# Fitting a minibinder to cytochrome b5

This site on cytochrome b5 from Neocallimastigaceae mixes aromatic and aliphatic side chains with charged and polar ones. A binder must cover the oily surfaces while leaving polar groups a partner or access to water. Our starting design has 64 residues, with two helices joined by a loop.

Target: MEKQNFNNKTNDTEEKKKLKKKYNNKNHSVISTFFKLLLHGVIFYFSASYLITNTFSWGKKFPNWRRYIPRKELTFTEKELAEYDGTDPSKPIYLSCKGNVYDVTKGAHFYGPGAGYHLFAGRDSSRALATGCLTDEKHWTHDLRGLDENQLSIIDSWDKFWKNNNQYFYVGKLIYDPIDPNTEPPEDCEIAKKAKKRLQENKEFGKDPSLSNLIGSFM

Starting binder: MSKKEEKKEDIKVIEELLKIAESKLKFLKDQLEPDSDDTEMKEQIKNMEKNIKEVKKYLKKLKK

Folding the sequences together gives this model.
């Protein structure tokens, strides 16, 4: 009777161990199946993105994570900034707008050597942004004298653009070479001069409001 | 300068203004992603497109 009770108790304990082991194995198999389904779901998600958009990101650029890393604000002279024009591939590409320096290395297809907007790399060309005279080197300057309020607001919009673009990030300030106050502002670009000359010579020229607006955007 | 020569010169300047304005518009569009929420830049693009279109209408009238 005691020996039989001992054997029954031992068998009950071994049965409970077996059942617990079977239950744990079933839970492990369910967890493994869950991770396999999750992996297939991830592969499908990115495969669908590639088939629909030709990208793995549904047509979106990943944010530049360097934007979110705290850093010390740097200070540049104009000579120092010029070293970051993309001609040295081991260096980042910087530009300045309103004296705010941004890292635009992710935009090298715009700002790199031989690219269409390379004029902005390694310098402050805020005047060219306001006047739209991108090919006139006299406007590749931070000298904003004589610009009107609308032109200054265009520069502000570009500063906000580089500040808020998820590919670029603020790196510091540009210390301008002083502008001699006894000098004249940079002269108008060639098309602005031509338009002014026509306005003086023919009073009917520029009477159309839309033409007057267009001429004003180059001044 | 005759009125005919003045008109030709005015047309030439307007055509050059439009070329440069269209290049400026291309610069704005190249920088801005289509799904951007930059309302100030989108507004600048729309205003510039409108102004270019209206000047092109004026130029067509002037060439008549």
């Amino acid at each position: 009777m005691e020996k039989q009770n001992f054997n029954n108790k031992t068998n009950d304990t071994e049965e409970k161990k077996k059942l617990k082991k079977k239950y744990n194995n079933k839970n492990h198999s369910v967890i493994s199946t869950f991770f396999k389904l999750l992996l297939h779901g991830v592969i499908f998600y990115f495969s669908a993105s590639y088939l629909i958009t030709n990208t793995f990101s549904w047509g979106k650029k990943f944010p530049n994570w360097r934007r979110y890393i705290p850093r010390k604000e740097l200070t540049f002279t104009e000579k120092e900034l010029a070293e970051y024009d993309g001609t040295d591939p081991s260096k980042p590409i910087y530009l300045s707008c309103k004296g705010n320096v941004y890292d635009v290395t992710k935009g090298a297809h715009f700002y790199g050597p031989g690219a269409g907007y390379h004029l902005f790399a390694g310098r402050d060309s805020s005047r060219a942004l306001a006047t739209g005279c991108l090919t006139d080197e006299k406007h590749w300057t931070h000298d904003l004298r004589g610009l009107d309020e609308n032109q200054l607001s265009i520069i502000d919009s570009w500063d906000k653009f580089w500040k808020n673009n998820n590919q670029y990030f603020y790196v510091g300030k540009l210390i301008y070479d002083p502008i001699d106050p006894n000098t004249e502002p940079p002269e108008d670009c060639e098309i602005a001069k031509k338009a002014k000359k026509r306005l003086q010579e023919n009073k009917e020229f520029g009477k159309d409001p839309s033409l007057s607006n267009l001429i004003g955007s180059f001044m | 300068m005759s009125k005919k020569e003045e008109k030709k010169e005015d047309i030439k300047v307007i055509e050059e203004l439009l070329k440069i304005a269209e290049s400026k518009l291309k610069f704005l569009k190249d920088q801005l992603e289509p799904d951007s929420d930059d309302t100030e830049m989108k507004e600048q693009i729309k205003n510039m497109e409108k102004n270019i279109k209206e000047v092109k209408k004026y130029l067509k009238k002037l060439k008549k």

All structures and binding outcomes here are computed, and none has been measured. Every swap is in the binder, and each variant is made from and compared with the running best, initially the starting design.

## 1. P34→M

Binder P34 sits in the loop, with no lasting target contact. Is P34→M predicted to compromise binding?

Result: Yes, severely. M34 reaches target K106 and Q167, but the pose shifts and binder D10 loses target N202 and F205. Proline's rigidity may help position the helices.

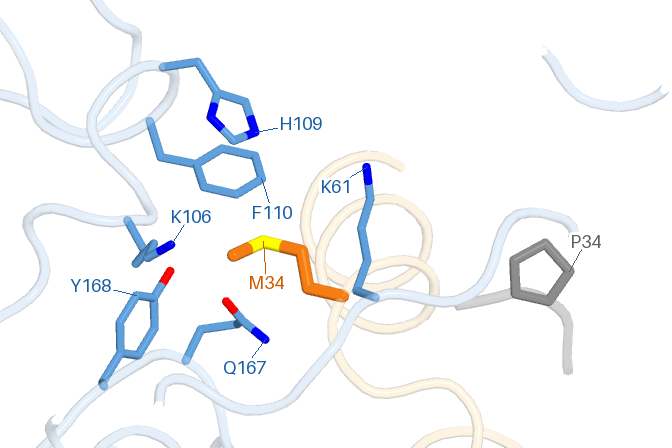
P34→M near target K106 and Q167, with the old binder laid onto the new pose (old side chain gray, new orange, target residues blue). Throughout, dashed lines are the polar contacts of just the one model drawn; the text follows the consensus of the predictions, so the two can differ.

## 2. V13→I + L18→F + L28→F

In helix 1, V13 rests against target K194, A195, R198 and F205, L18 grazes L214, and L28 meets W158. Would these swaps be expected to raise or lower binding?

Result: Lower it, most likely. I13 adds target I191, F28 keeps W158, and F18 finds no stable partner. Binder E16 loses its salt bridge to target K194. Extra bulk may disturb the helix's seating, though no swap is isolated.

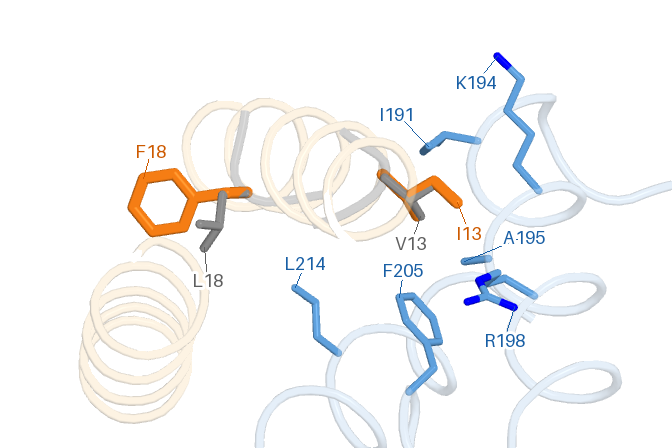
V13→I and L18→F, with target I191, K194, A195, R198, F205 and L214.

## 3. I20→A

I20, in helix 1, lies against target I191 and F218. How would you rate I20→A for predicted binding?

Result: Neutral, most likely, so the starting design stays. Alanine still reaches both partners, suggesting that the larger side chain is unnecessary.

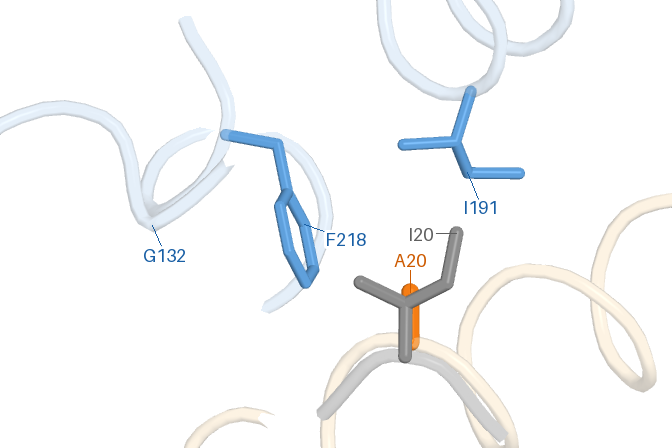
I20→A beside target G132, I191 and F218.

## 4. F27→M + Q31→V + Y58→H

In helix 1, F27 nestles among target Y117, F120, L134 and W158, while Q31 contacts F110, W158 and F161 and hydrogen-bonds to Y111. Y58, in helix 2, meets target D208 and L211. Claim: this variant is predicted to bind better. Do you agree?

Result: Disagree; it is predicted to bind far worse. M27 loses target L134, V31 cannot hydrogen-bond to Y111, and H58 only brushes D208. Lost ring packing and the missing Q31 bond could both contribute.

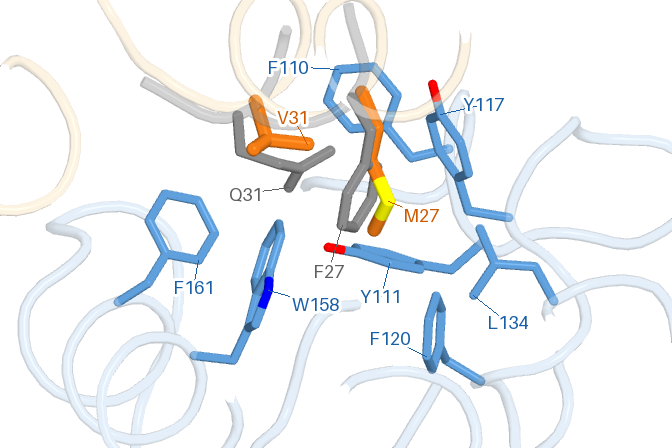
F27→M and Q31→V among target F110, Y111, Y117, F120, L134, W158 and F161.

## 5. I14→T + I20→A + M48→L

In helix 1, I14 contacts target F205 and L211, and I20 contacts I191 and F218. M48, in helix 2, has no consistent partner. Would these swaps hurt the modelled grip?

Result: No, they are predicted to improve it, and all three enter the running best. T14 only skims its old partners, A20 keeps both of its own, and L48 grazes target L214. Elsewhere, binder L17 gains target I215 and binder E6 bonds to R198. The helices may settle better, but the contacts do not single out a cause, and I20→A alone is neutral.

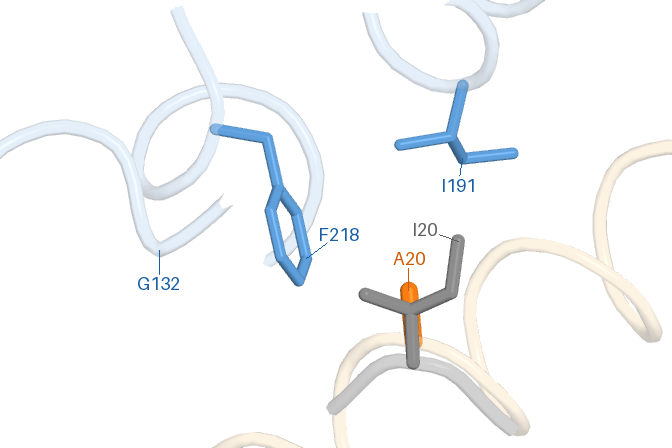
I20→A with target G132, I191 and F218.

## 6. K24→Y

K24, in helix 1, touches target G132 and hydrogen-bonds to the S217 backbone. What is your verdict on K24→Y: tighter, looser or the same predicted binding?

Result: Tighter in the model, so Y24 joins the running best. It lies against target G132, L134 and F218 and hydrogen-bonds to W158 and the L129 backbone. Tyrosine probably suits this spot because its ring covers nonpolar surface while its hydroxyl finds polar partners.

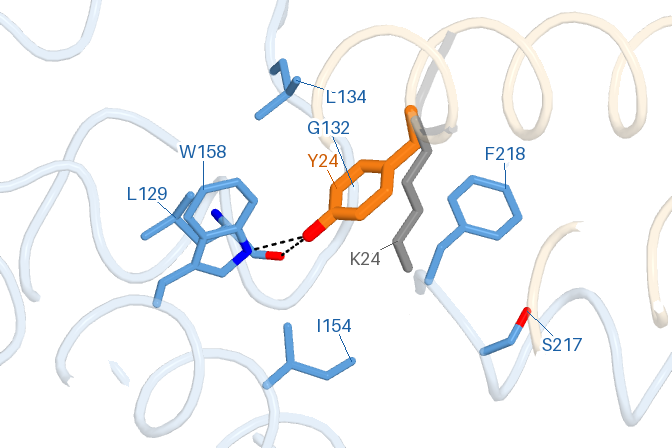
K24→Y among target L129, G132, L134, W158, S217 and F218.

## 7. D10→E + Q31→F + V55→W

In helix 1, D10 forms a salt bridge with target R198, hydrogen-bonds to N202 and touches F205, while Q31 bonds to Y111 amid aromatic rings. V55, in helix 2, meets target S210, L211 and L214. Do these swaps compromise predicted binding?

Result: Yes, predicted binding weakens, and the binder adopts a different pose. E10 now meets target Q167, F31 lies by R198 and L214, and W55 by F110 and Y117. The new rings may not fit the original arrangement.

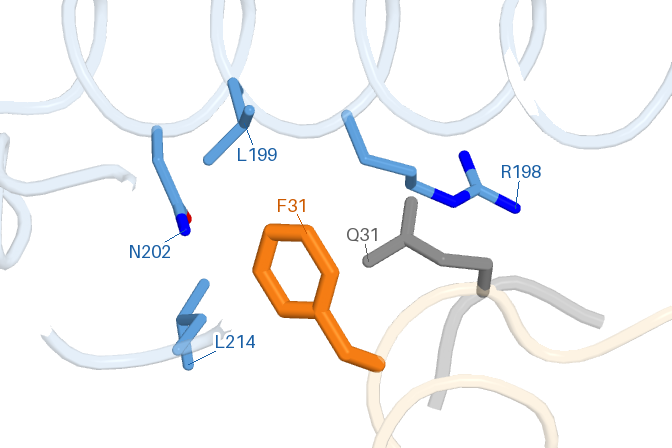
Q31→F near target R198, L199, N202 and L214, with the old binder laid onto the new pose.

## 8. D10→E + Q31→Y + E54→Y

D10 holds target R198, N202 and F205, Q31 bonds to Y111, and E54, in helix 2, grazes S210. Should we expect these swaps to raise or lower binding?

Result: Lower it sharply, most likely. E10 keeps only the R198 salt bridge, Y31 contacts target aromatics without bonding to Y111, and Y54 still just grazes S210. The lost hydrogen bonds are plausible causes, though their effects cannot be separated.

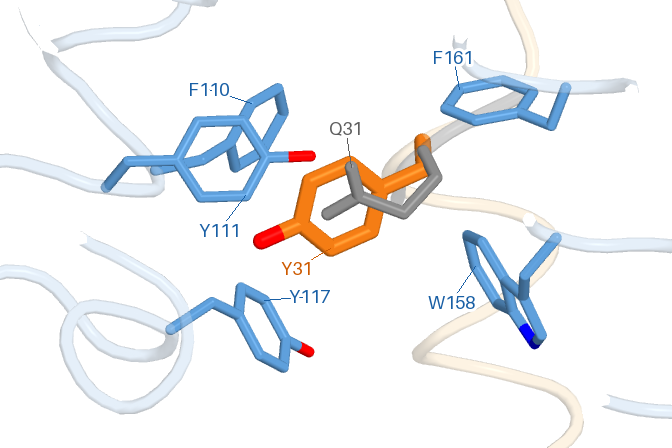
Q31→Y among target F110, Y111, Y117, W158 and F161.

## 9. E54→D

E54 makes only glancing contact with target S210. How does E54→D rate for predicted binding?

Result: Neutral, most likely, and E54 stays. D54 keeps the charge and the faint contact, so side-chain length seems to matter little between these acids.

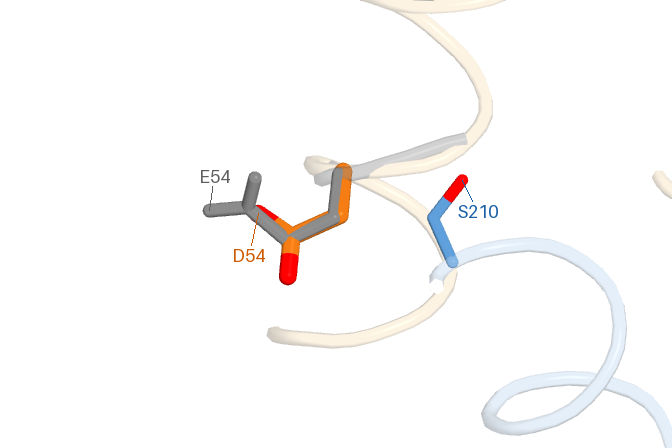
E54→D beside target S210.

## 10. L17→N + A20→M + F27→A

In helix 1, L17 contacts target A195, L214, I215, F218 and M219, and A20 meets F218. F27 sits among target Y117, F120, L129, L134 and W158. Claim: this variant is the better predicted binder. Agree or disagree?

Result: Disagree; its predicted binding is far worse. No reliable pose emerges, so new contacts are unknown. A polar group at 17 and a missing ring at 27 plausibly undermine both hydrophobic patches, and M20 may add crowding.

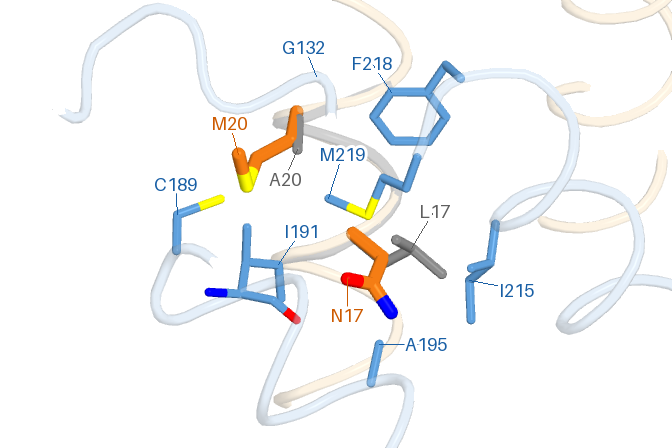
L17→N and A20→M laid onto the earlier design's pose, near target I191, A195, I215, F218 and M219.

## 11. E40→D

E40, in helix 2, hydrogen-bonds to target S157 and forms a salt bridge with K160. Would E40→D hurt the modelled grip?

Result: No, predicted binding holds steady, and E40 stays. The shorter acid loses S157 but still pairs with K160, suggesting that this hydrogen bond is dispensable.

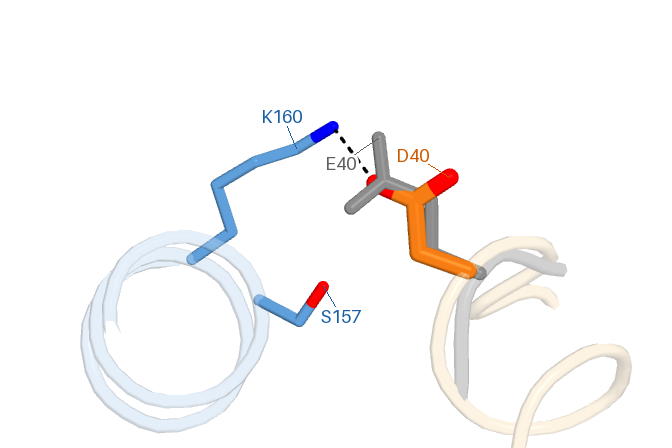
E40→D with target S157 and K160.

## 12. V13→A + A20→L + L48→E

V13 contacts target K194, A195 and R198, while A20 in helix 1 and L48 in helix 2 both meet F218. What is your verdict on these swaps: tighter, looser or unchanged in the model?

Result: Predicted binding is much looser, in a different pose. A13 moves to target Q167, L20 to S157, W158 and F161, and E48 to Y117. Placing a charge beside nonpolar F218 and trimming V13 may disfavor the original fit.

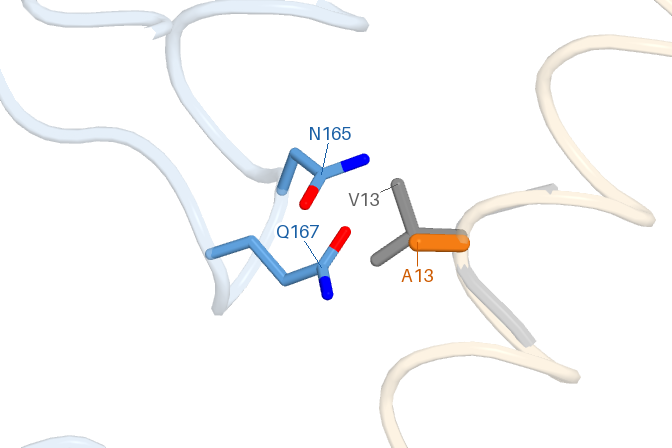
V13→A near target N165 and Q167, with the old binder laid onto the new pose.

## 13. D10→M + A20→P + A21→F

In helix 1, D10 holds target R198, N202 and F205, A20 meets F218, and A21 meets L214 and F218. Are these swaps predicted to compromise binding?

Result: Yes, heavily. M10 keeps only target F205, P20 moves to T131 and G132, and F21 adds I154 and I215. Binder L17 loses target L214, I215 and F218. Proline may distort the helix, and the new ring may displace L17.

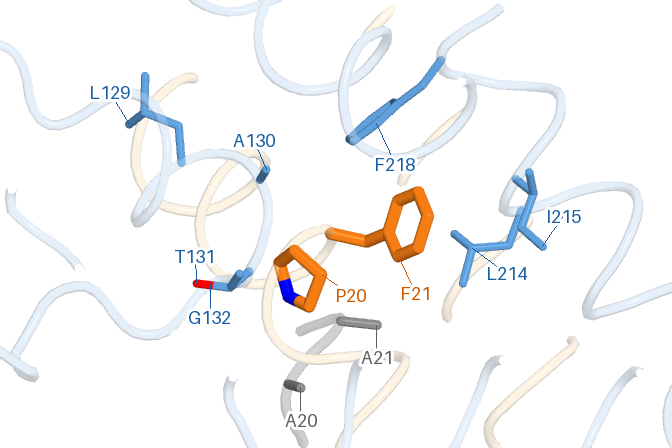
A21→F and A20→P, with target T131, G132, L214, I215 and F218.

## 14. K26→E + D35→Q + E54→L

K26 in helix 1, D35 in the loop and E54 in helix 2 lightly touch target Y117, K60 and S210, respectively. Would you expect these swaps to raise or lower binding?

Result: Lower it greatly, most likely. E26 loses contact, while Q35 and L54 sit more firmly against the old partners. Binder L17 loses target A195 and F218. The local contacts do not explain so large a drop.

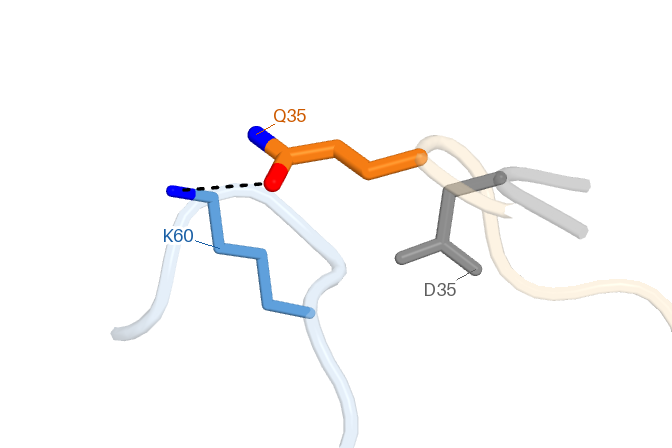
D35→Q beside target K60.

## 15. F27→H + E33→P + E54→D

F27 sits in the target's aromatic patch, loop residue E33 forms a salt bridge with target K61, and E54 grazes S210. How do these swaps rate for predicted binding?

Result: Harmful, most likely. H27 retains only target Y117 and W158, P33 loses K61, and D54 still grazes S210. Since E54→D alone is neutral, the smaller, more polar ring or the lost salt bridge is the likelier cause.

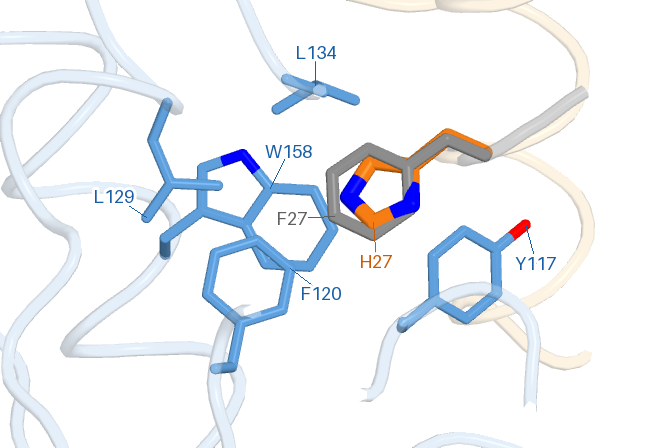
F27→H among target Y117, F120, L129, L134 and W158.

## What this target wants

The overall best is variant 6, carrying I14→T + I20→A + K24→Y + M48→L. It is predicted to bind far better than the start, with a confidently modelled interface.

Final binder: MSKKEEKKEDIKVTEELLKAAESYLKFLKDQLEPDSDDTEMKEQIKNLEKNIKEVKKYLKKLKK

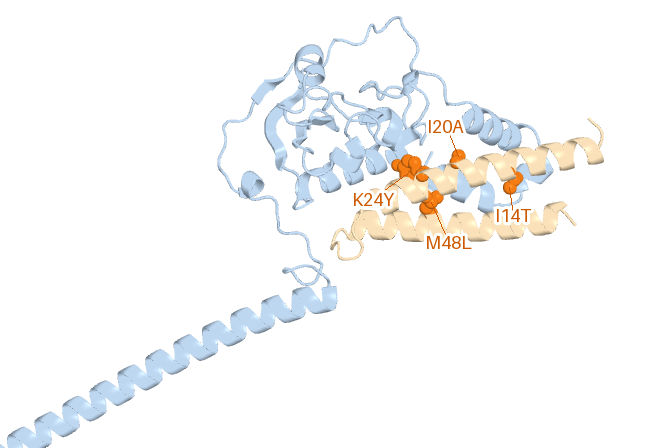
The final complex, with target pale blue, binder pale orange and side chains that differ from the start as orange spheres.

The predictions favor a hydrophobic core along helix 1: leucine at 17 against target L214, I215 and F218, tyrosine at 24 packing and hydrogen-bonding near L129 and W158, and phenylalanine at 27 among Y117, F120 and L134. Alanine suffices at 20 and 21. From helix 2, binder M41, L48, V55 and Y58 add packing.

Around this core, the models favor binder D10 paired with target R198 and N202, Q31 with Y111, and E33 with K61. Either acid serves at 40 or 54. Only Y24 is shown to help on its own; most other preferences are inferred from combined swaps.

The predictions argue against replacing loop residue P34 with methionine and, less directly, against a mid-helix proline, shrinking F27, aromatic rings at 31, and polar or charged groups at 17 or 48.